Client: The target is an ArsR family transcriptional regulator from Alphaproteobacteria: MICLPEASEHRLRQLKAIASDVRLTVLEWLKDPRTNFPNQKTEDPAKIGVCVTLIAAKAEISQPTASRHLEILKNSDFVKIRKIHSWSFYSRNEDAIKEFSRWLSINV

The starting antibody Fv is: VH: EVQLVESGGGLIQPGGSLRLSCAASGFTFSKYSMSWVRQAPGKGLEWVSVISSIGNINYADSVKGRFTISRDNSKNTLYLQMSSLRAEDTAVYYCARADQGTMDYWGQGTMVTVSS VL: DIQMTQSPFTLSASVGDRVTITCRASQSVDNLLNWYQQKPGKAPKLLIYAASSLQSGVPSRFSGSESGTDFTLTISSLQPEDFATYYCQQYYGSTSTFGQGTKVEIK

Structure prediction before any mutation:
Amino acid sequence: MICLPEASEHRLRQLKAIASDVRLTVLEWLKDPRTNFPNQKTEDPAKIGVCVTLIAAKAEISQPTASRHLEILKNSDFVKIRKIHSWSFYSRNEDAIKEFSRWLSINV
Amino acid sequence: EVQLVESGGGLIQPGGSLRLSCAASGFTFSKYSMSWVRQAPGKGLEWVSVISSIGNINYADSVKGRFTISRDNSKNTLYLQMSSLRAEDTAVYYCARADQGTMDYWGQGTMVTVSS
Amino acid sequence: DIQMTQSPFTLSASVGDRVTITCRASQSVDNLLNWYQQKPGKAPKLLIYAASSLQSGVPSRFSGSESGTDFTLTISSLQPEDFATYYCQQYYGSTSTFGQGTKVEIK
């Protein structure tokens, strides 16, 4: 636990990462990726994660924009990346999300 | 059962404005993207616009700056405000439910005729 | 914009024929391509999504395939109700585009 005035750069990064309608909604979609991303047929999205192309398609944003949102979430530990060949799949990092939620309830 | 019913079409002079509506039922409207697709008489399909469940919007270049897509989730209604209408905007306008770019349910369409 | 070049524009066939319709994308669209059927005076109907996945309720005589930027819709044995116009649609970019359409007519 990091208290003020020594709040870590990482906690600030986490707070900024969820200050976005798009990023919050992406995290919500990744709670039930089979239901929310049925077009992913080759790899089970609940086991492997969801590719950026489908996240972009569902959000109706460009793939570079979606990649930037996912990078922000990854750098805050809220999502994990799994690479299979040249494909990147994103899933929730539940341990990190739970830890952040506990930190938030204690310090804010 | 999913139903989409377009309305608001009609005859309008060039330069005029018209607002189309699409009443949706039979599904959780707020969870889906909604799209407009048009078809000029005797011609193919042309994608017009989409609005995502989050409110992100994309337009075809042919209508950008003249058409405005919007939605009211409390009324389960999709809208298309058309302005600066041209003869080439004459078409049947379809409302479609979309997810990840796939349009699995379509309305029956409403006809817009732009003619002097 | 990603252009979809659909061929042929018109196809004459008999009941029982194998019918093949092709779309070529001007650039890679991964498998983000759909096929629709439209009968005169009716709204389009989704047949195939994600290049090769059959929509629920669509007969198994319809199939889709891809090779690079070429996408193919196949009707293995044409039925009387299959005389219609067929459209491909890409949704890889931030905008979507349809092919010009292929009208399948009775020979």

Consultant: Every structure and effect described here comes from computational prediction, not measurement.

Client: The first candidate is heavy p.Gln100Ile, numbering each chain sequentially. This CDR-H3 glutamine rests against target Phe37, Asn39 and Lys58. Is the change favourable or unfavourable for binding?

Consultant: Favourable, in the prediction, so it carries forward. Isoleucine keeps the same neighbours and probably suits the phenylalanine ring and lysine's hydrocarbon stem better. Light Ala50 gains contact with target Asn39, while light Tyr49 loosens from target Asn39 and Lys41.

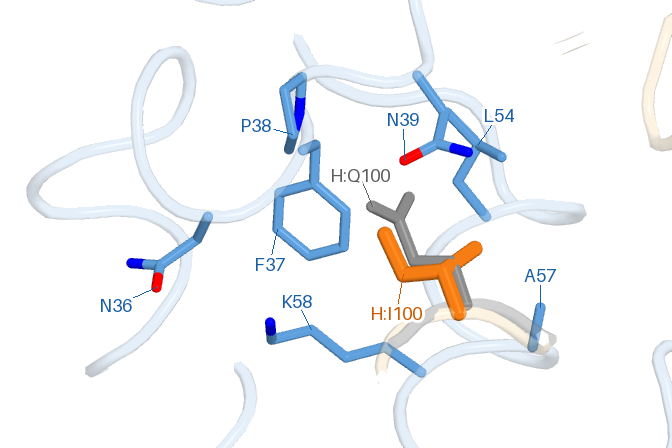
Heavy p.Gln100Ile near target Phe37, Asn39 and Lys58, with the old side chain gray, the new orange and the target blue. Dashes in these pictures mark polar contacts in a single prediction; the text counts only contacts that most of the models share.

Client: Now heavy p.Ile100Gln undoes that, together with light p.Leu32Ala, where leucine grazes target Thr53 and Leu54. Does the pair hurt binding?

Consultant: Yes, predicted binding falls sharply, and no reliable complex emerges. The starting design docks with glutamine and differs only at light 32, which suggests that leucine's bulk matters despite its faint contact.

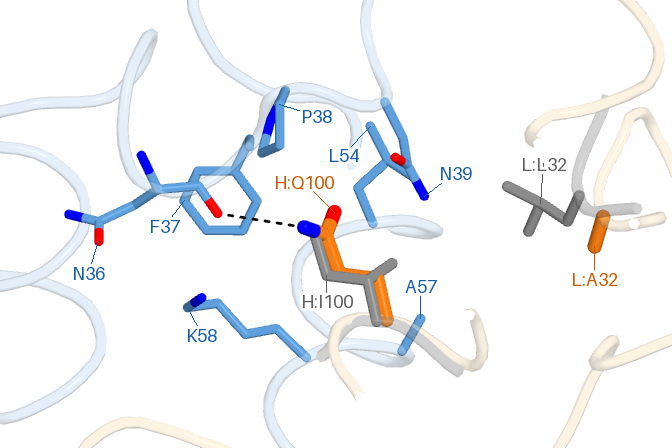
Heavy p.Ile100Gln and light p.Leu32Ala, with target Phe37, Asn39, Leu54 and Lys58.

Client: Heavy Ser33 in CDR-H1 brushes target Lys58 and Glu60. Is heavy p.Ser33Asp deleterious?

Consultant: Yes, severely so in the model, which cannot place the antibody with confidence. Repulsion from target Glu60 may outweigh any attraction to Lys58.

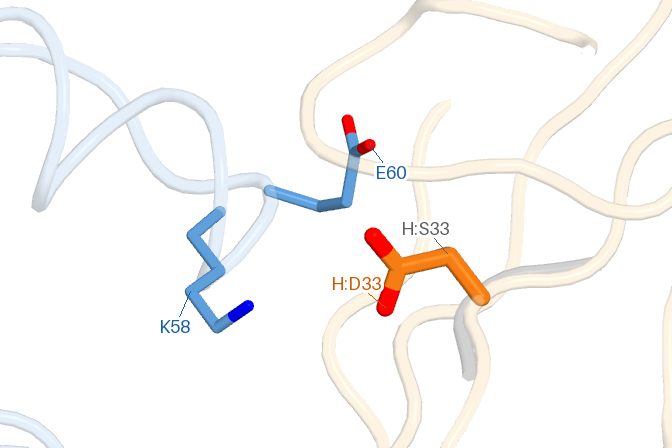
Heavy p.Ser33Asp, overlaid on the earlier pose, beside target Lys58 and Glu60.

Client: Heavy Asp99 forms a salt bridge with target Lys58. After heavy p.Asp99Glu, does binding go down?

Consultant: Yes, predicted binding goes down a long way, leaving no dependable pose. The charge is unchanged, so the extra length may be the difficulty.

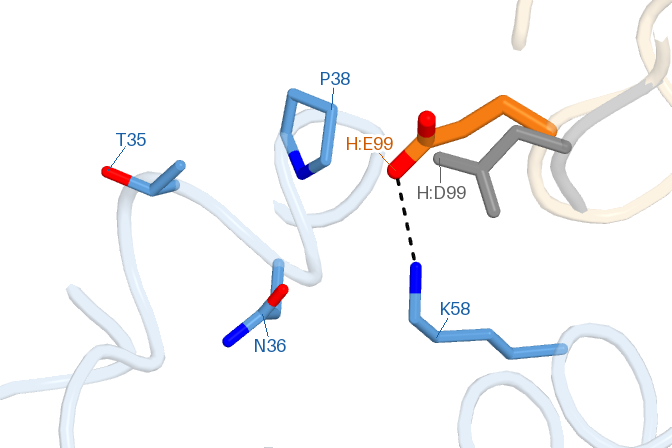
Heavy p.Asp99Glu near target Asn36, Pro38 and Lys58.

Client: Is heavy p.Asp99Tyr, replacing that same salt-bridging aspartate, favourable or unfavourable?

Consultant: Strongly unfavourable, as computed, with the docking again uncertain. Tyrosine removes the charge and adds a large ring that may not fit here.

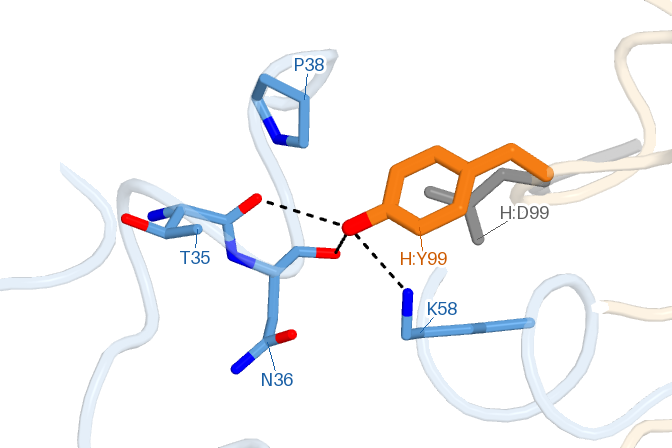
Heavy p.Asp99Tyr with target Asn36, Pro38 and Lys58.

Client: Does heavy p.Ile100Pro hurt binding, where isoleucine lies against target Phe37, Asn39 and Lys58?

Consultant: Yes, it is predicted to hurt badly, and no convincing complex forms. Proline restricts the backbone and has less reach, so it could both distort CDR-H3 and weaken its packing.

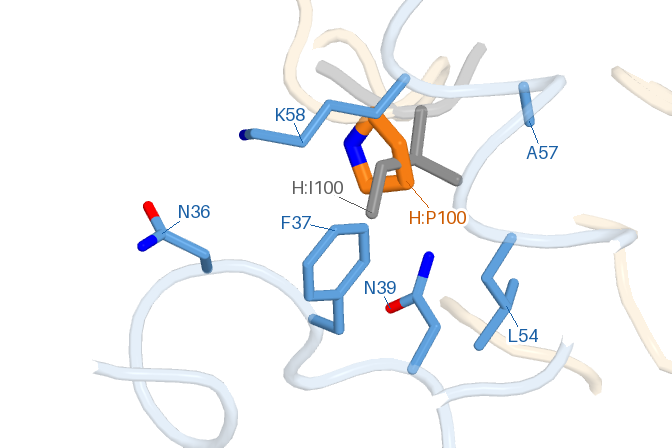
Heavy p.Ile100Pro near target Phe37, Asn39 and Lys58.

Client: Heavy Gly101 just reaches target Glu60, and light framework Tyr49 skims target Asn39 and Lys41. Is heavy p.Gly101Val with light p.Tyr49Leu deleterious?

Consultant: Yes, highly deleterious in the prediction, with no trustworthy pose. The loop may need glycine's flexibility, or the lost aromatic ring may matter; their effects cannot be separated.

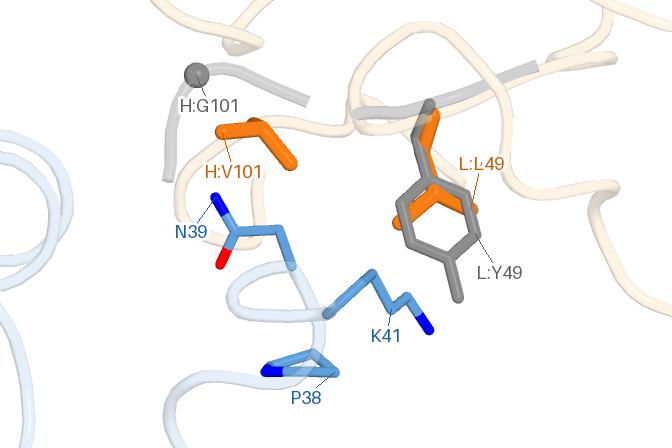
Light p.Tyr49Leu and heavy p.Gly101Val, with target Pro38, Asn39 and Lys41.

Client: Next come light p.Asp30Lys and light p.Ser94Ile. The aspartate grazes target Thr53 and Trp87, while the serine has no consistent partner. Does binding go down?

Consultant: No, predicted binding goes up, and both changes join heavy Ile100 in the best design so far. Light Lys30 hydrogen-bonds to target Thr53 and lies against Trp87, while light Ile94 meets target Ser62. Larger side chains plausibly close gaps, though neither can take the credit alone.

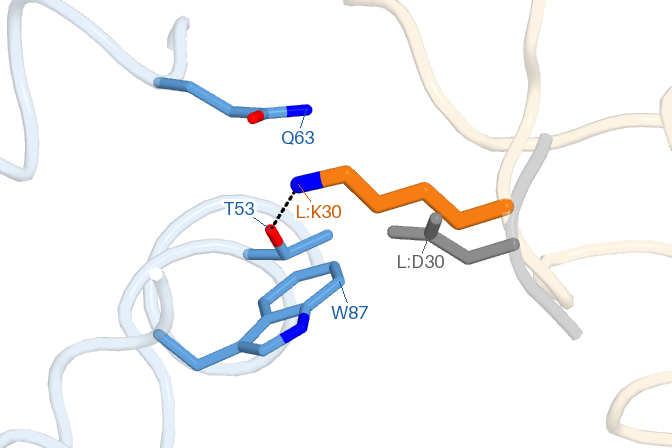
Light p.Asp30Lys beside target Thr53, Gln63 and Trp87.

Client: Heavy Ser52 hydrogen-bonds to the backbone of target Ala59 and touches Glu60; heavy Asp99 pairs with target Lys58. Is heavy p.Ser52Gly with heavy p.Asp99Gln favourable or unfavourable?

Consultant: Neither; it looks neutral in the model and is not kept. Both new residues make only faint contact, and heavy Asn56 also loses its bond to target Ala59. A new hydrogen bond from heavy Ser33 to target Glu60 may compensate. The salt bridge appears dispensable in this combination.

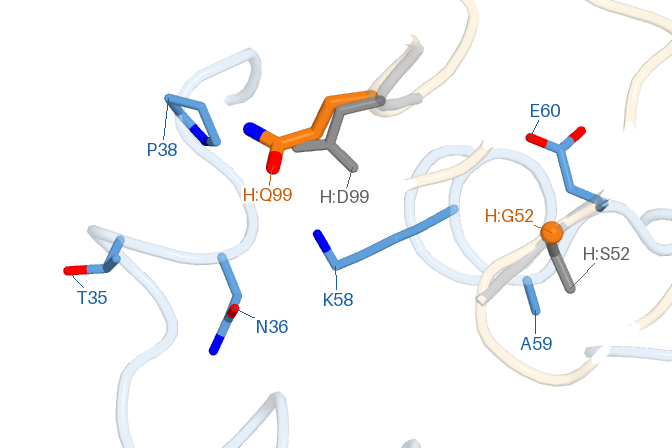
Heavy p.Ser52Gly and p.Asp99Gln, with target Lys58, Ala59 and Glu60.

Client: Light Tyr91 in CDR-L3 now hydrogen-bonds to target Asn39. Does light p.Tyr91Glu hurt binding?

Consultant: Yes, the predicted loss is large, and the antibody has no well-defined placement. Beyond removing the ring, this may bury an acid with no positive partner.

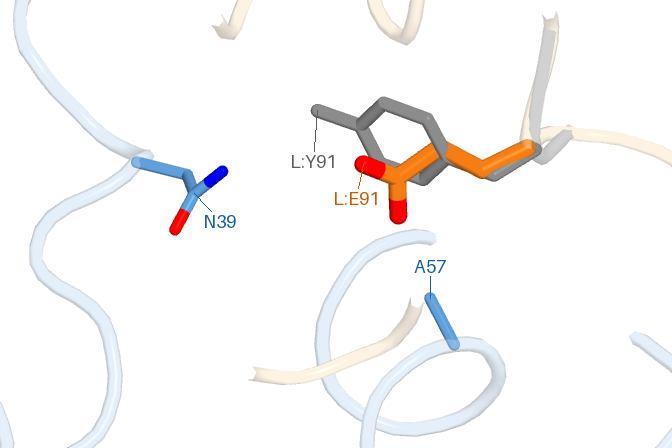
Light p.Tyr91Glu, superimposed on the earlier pose, near target Asn39 and Ala57.

Client: Heavy p.Asp99Glu returns, now alongside light Lys30 and Ile94, with the aspartate still bridging to target Lys58. Is it deleterious?

Consultant: Yes, predicted binding is weaker, though the complex holds this time. Glutamate keeps the salt bridge, and heavy Ile100 gains contact with target Ala57, so the contacts do not explain the drop. A longer acid may strain the loop. Length alone is an incomplete explanation, since glutamine is tolerated alongside heavy Gly52.

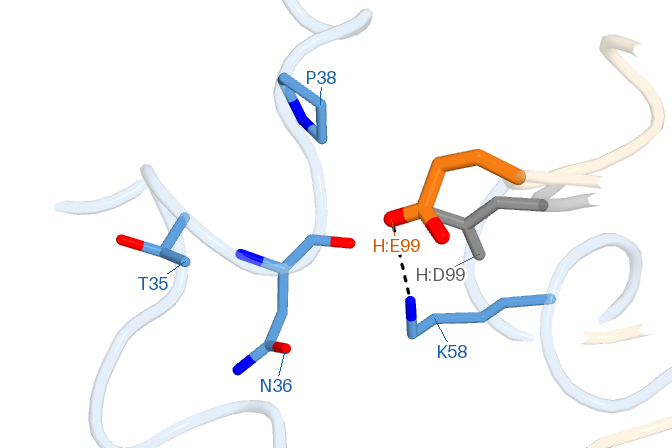
Heavy p.Asp99Glu beside target Asn36, Pro38 and Lys58.

Client: Heavy Asn58 in CDR-H2 hydrogen-bonds to the backbone of target Glu60. After heavy p.Asn58Ser, does binding go down?

Consultant: Yes, it goes down steeply in the prediction, with no credible docking. Serine is polar too, but probably too short to reach that backbone.

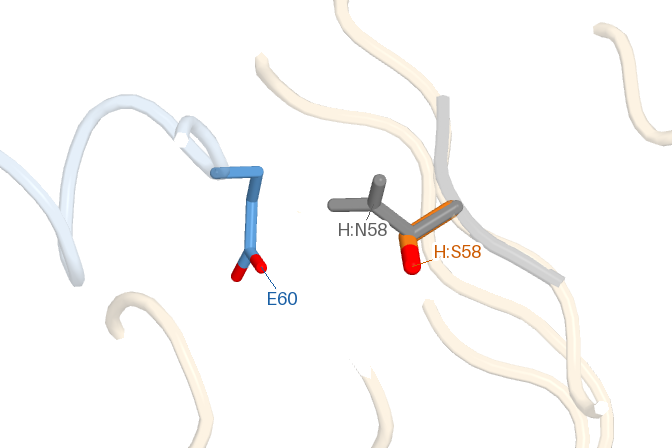
Heavy p.Asn58Ser, placed on the earlier pose, beside target Glu60.

Client: Heavy Val50 sits against target Glu60, and light Tyr91 bonds to target Asn39. Is heavy p.Val50Tyr with light p.Tyr91Gly favourable or unfavourable?

Consultant: Unfavourable, by the prediction. Heavy Tyr50 still meets target Glu60, but light Gly91 only brushes target Ala57, and light Lys30 loses its bond to target Thr53. New contacts, including light Asn31 bonding to the backbone of target Asn39, apparently fall short. Crowding at heavy 50 or a cavity at light 91 could be responsible.

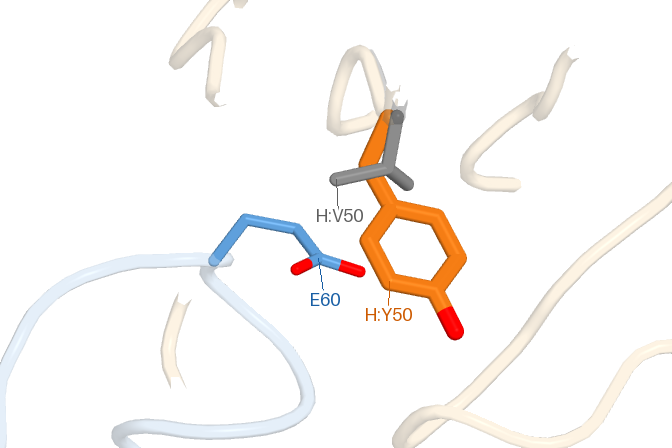
Heavy p.Val50Tyr next to target Glu60.

Client: Light Ser96 in CDR-L3 makes no lasting contact with the target. Does light p.Ser96Arg hurt binding?

Consultant: No, it is predicted to help greatly, and it enters the best design so far. Arginine forms a salt bridge with target Glu60, and heavy Ile100 gains contact with target Leu54. Light Tyr91 gives up its bond to target Asn39, so that bond seems expendable. The likely gain is a positive partner for an acid already surrounded by the antibody.

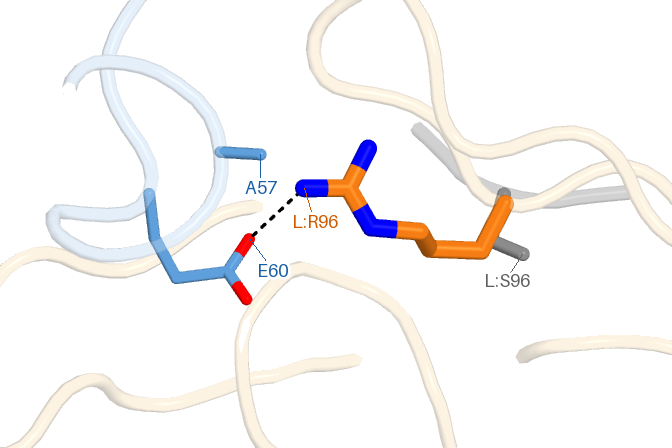
Light p.Ser96Arg with target Ala57 and Glu60.

Client: Light Leu32 now nestles against target Thr53 and Leu54. Is light p.Leu32Tyr deleterious?

Consultant: No, it is computed to be about neutral, so leucine stays. Tyrosine keeps both contacts and hydrogen-bonds to target Thr53. However, heavy Ile100 parts from target Leu54, light Tyr92 from target Thr53, and light Ile94 from target Ile61, so gains and losses may cancel.

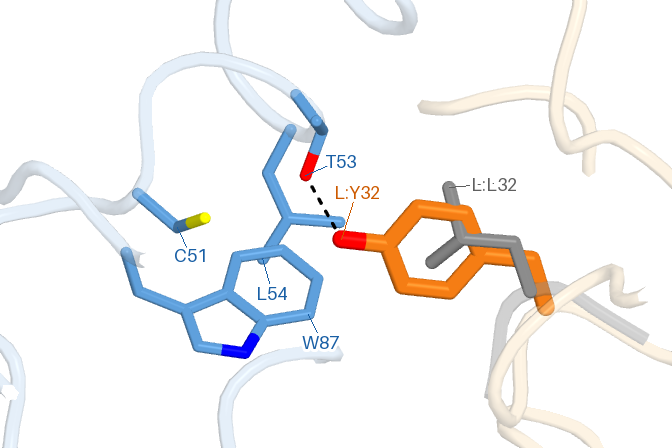
Light p.Leu32Tyr near target Thr53, Leu54 and Trp87.

Client: Which design comes out best overall?

Consultant: The one combining heavy p.Gln100Ile with light p.Asp30Lys, p.Ser94Ile and p.Ser96Arg. It has a confidently modelled interface and far better predicted binding than the start: VH: EVQLVESGGGLIQPGGSLRLSCAASGFTFSKYSMSWVRQAPGKGLEWVSVISSIGNINYADSVKGRFTISRDNSKNTLYLQMSSLRAEDTAVYYCARADIGTMDYWGQGTMVTVSS VL: DIQMTQSPFTLSASVGDRVTITCRASQSVKNLLNWYQQKPGKAPKLLIYAASSLQSGVPSRFSGSESGTDFTLTISSLQPEDFATYYCQQYYGITRTFGQGTKVEIK

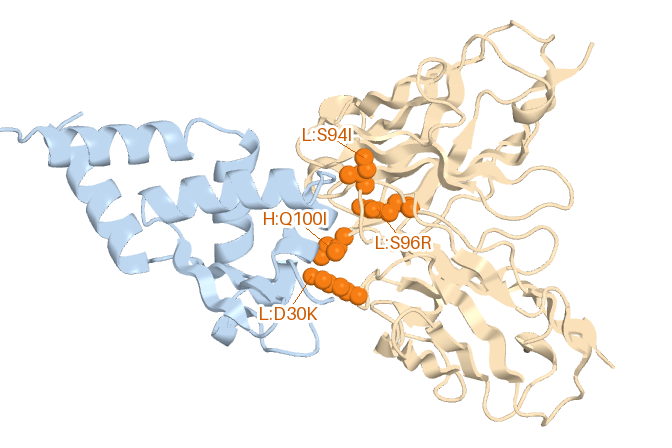
The final complex, with the target pale blue, the binder pale orange and the changed side chains as orange spheres.

Client: What does this target want from a binder?

Consultant: The predictions favour surrounding the target's Lys58 to Ile61 stretch. Target Glu60 suits a long positive partner, light Arg96, with heavy Val50 packed alongside. The backbone there takes hydrogen bonds from short polar side chains: heavy Ser52 and Asn56 at target Ala59, and heavy Asn58 at target Glu60. For target Lys58, aspartate at heavy 99 is preferred over glutamate or tyrosine.

Around that centre, the models favour hydrophobic packing: heavy Ile100 against target Phe37 and Leu54, and leucine or tyrosine at light 32 against target Thr53 and Leu54. Heavy Ile54 covers target Asp21, Val22, Thr25 and Trp29, and light Tyr92 meets target Gln63, though neither is varied. Light Lys30 by target Trp87 and light Ile94 by target Ile61 and Ser62 are favoured as a pair.

The predictions argue against acids at heavy 33 or light 91, proline at heavy 100, serine at heavy 58 and probably alanine at light 32. They also disfavour heavy Val101 with light Leu49, and heavy Tyr50 with light Gly91.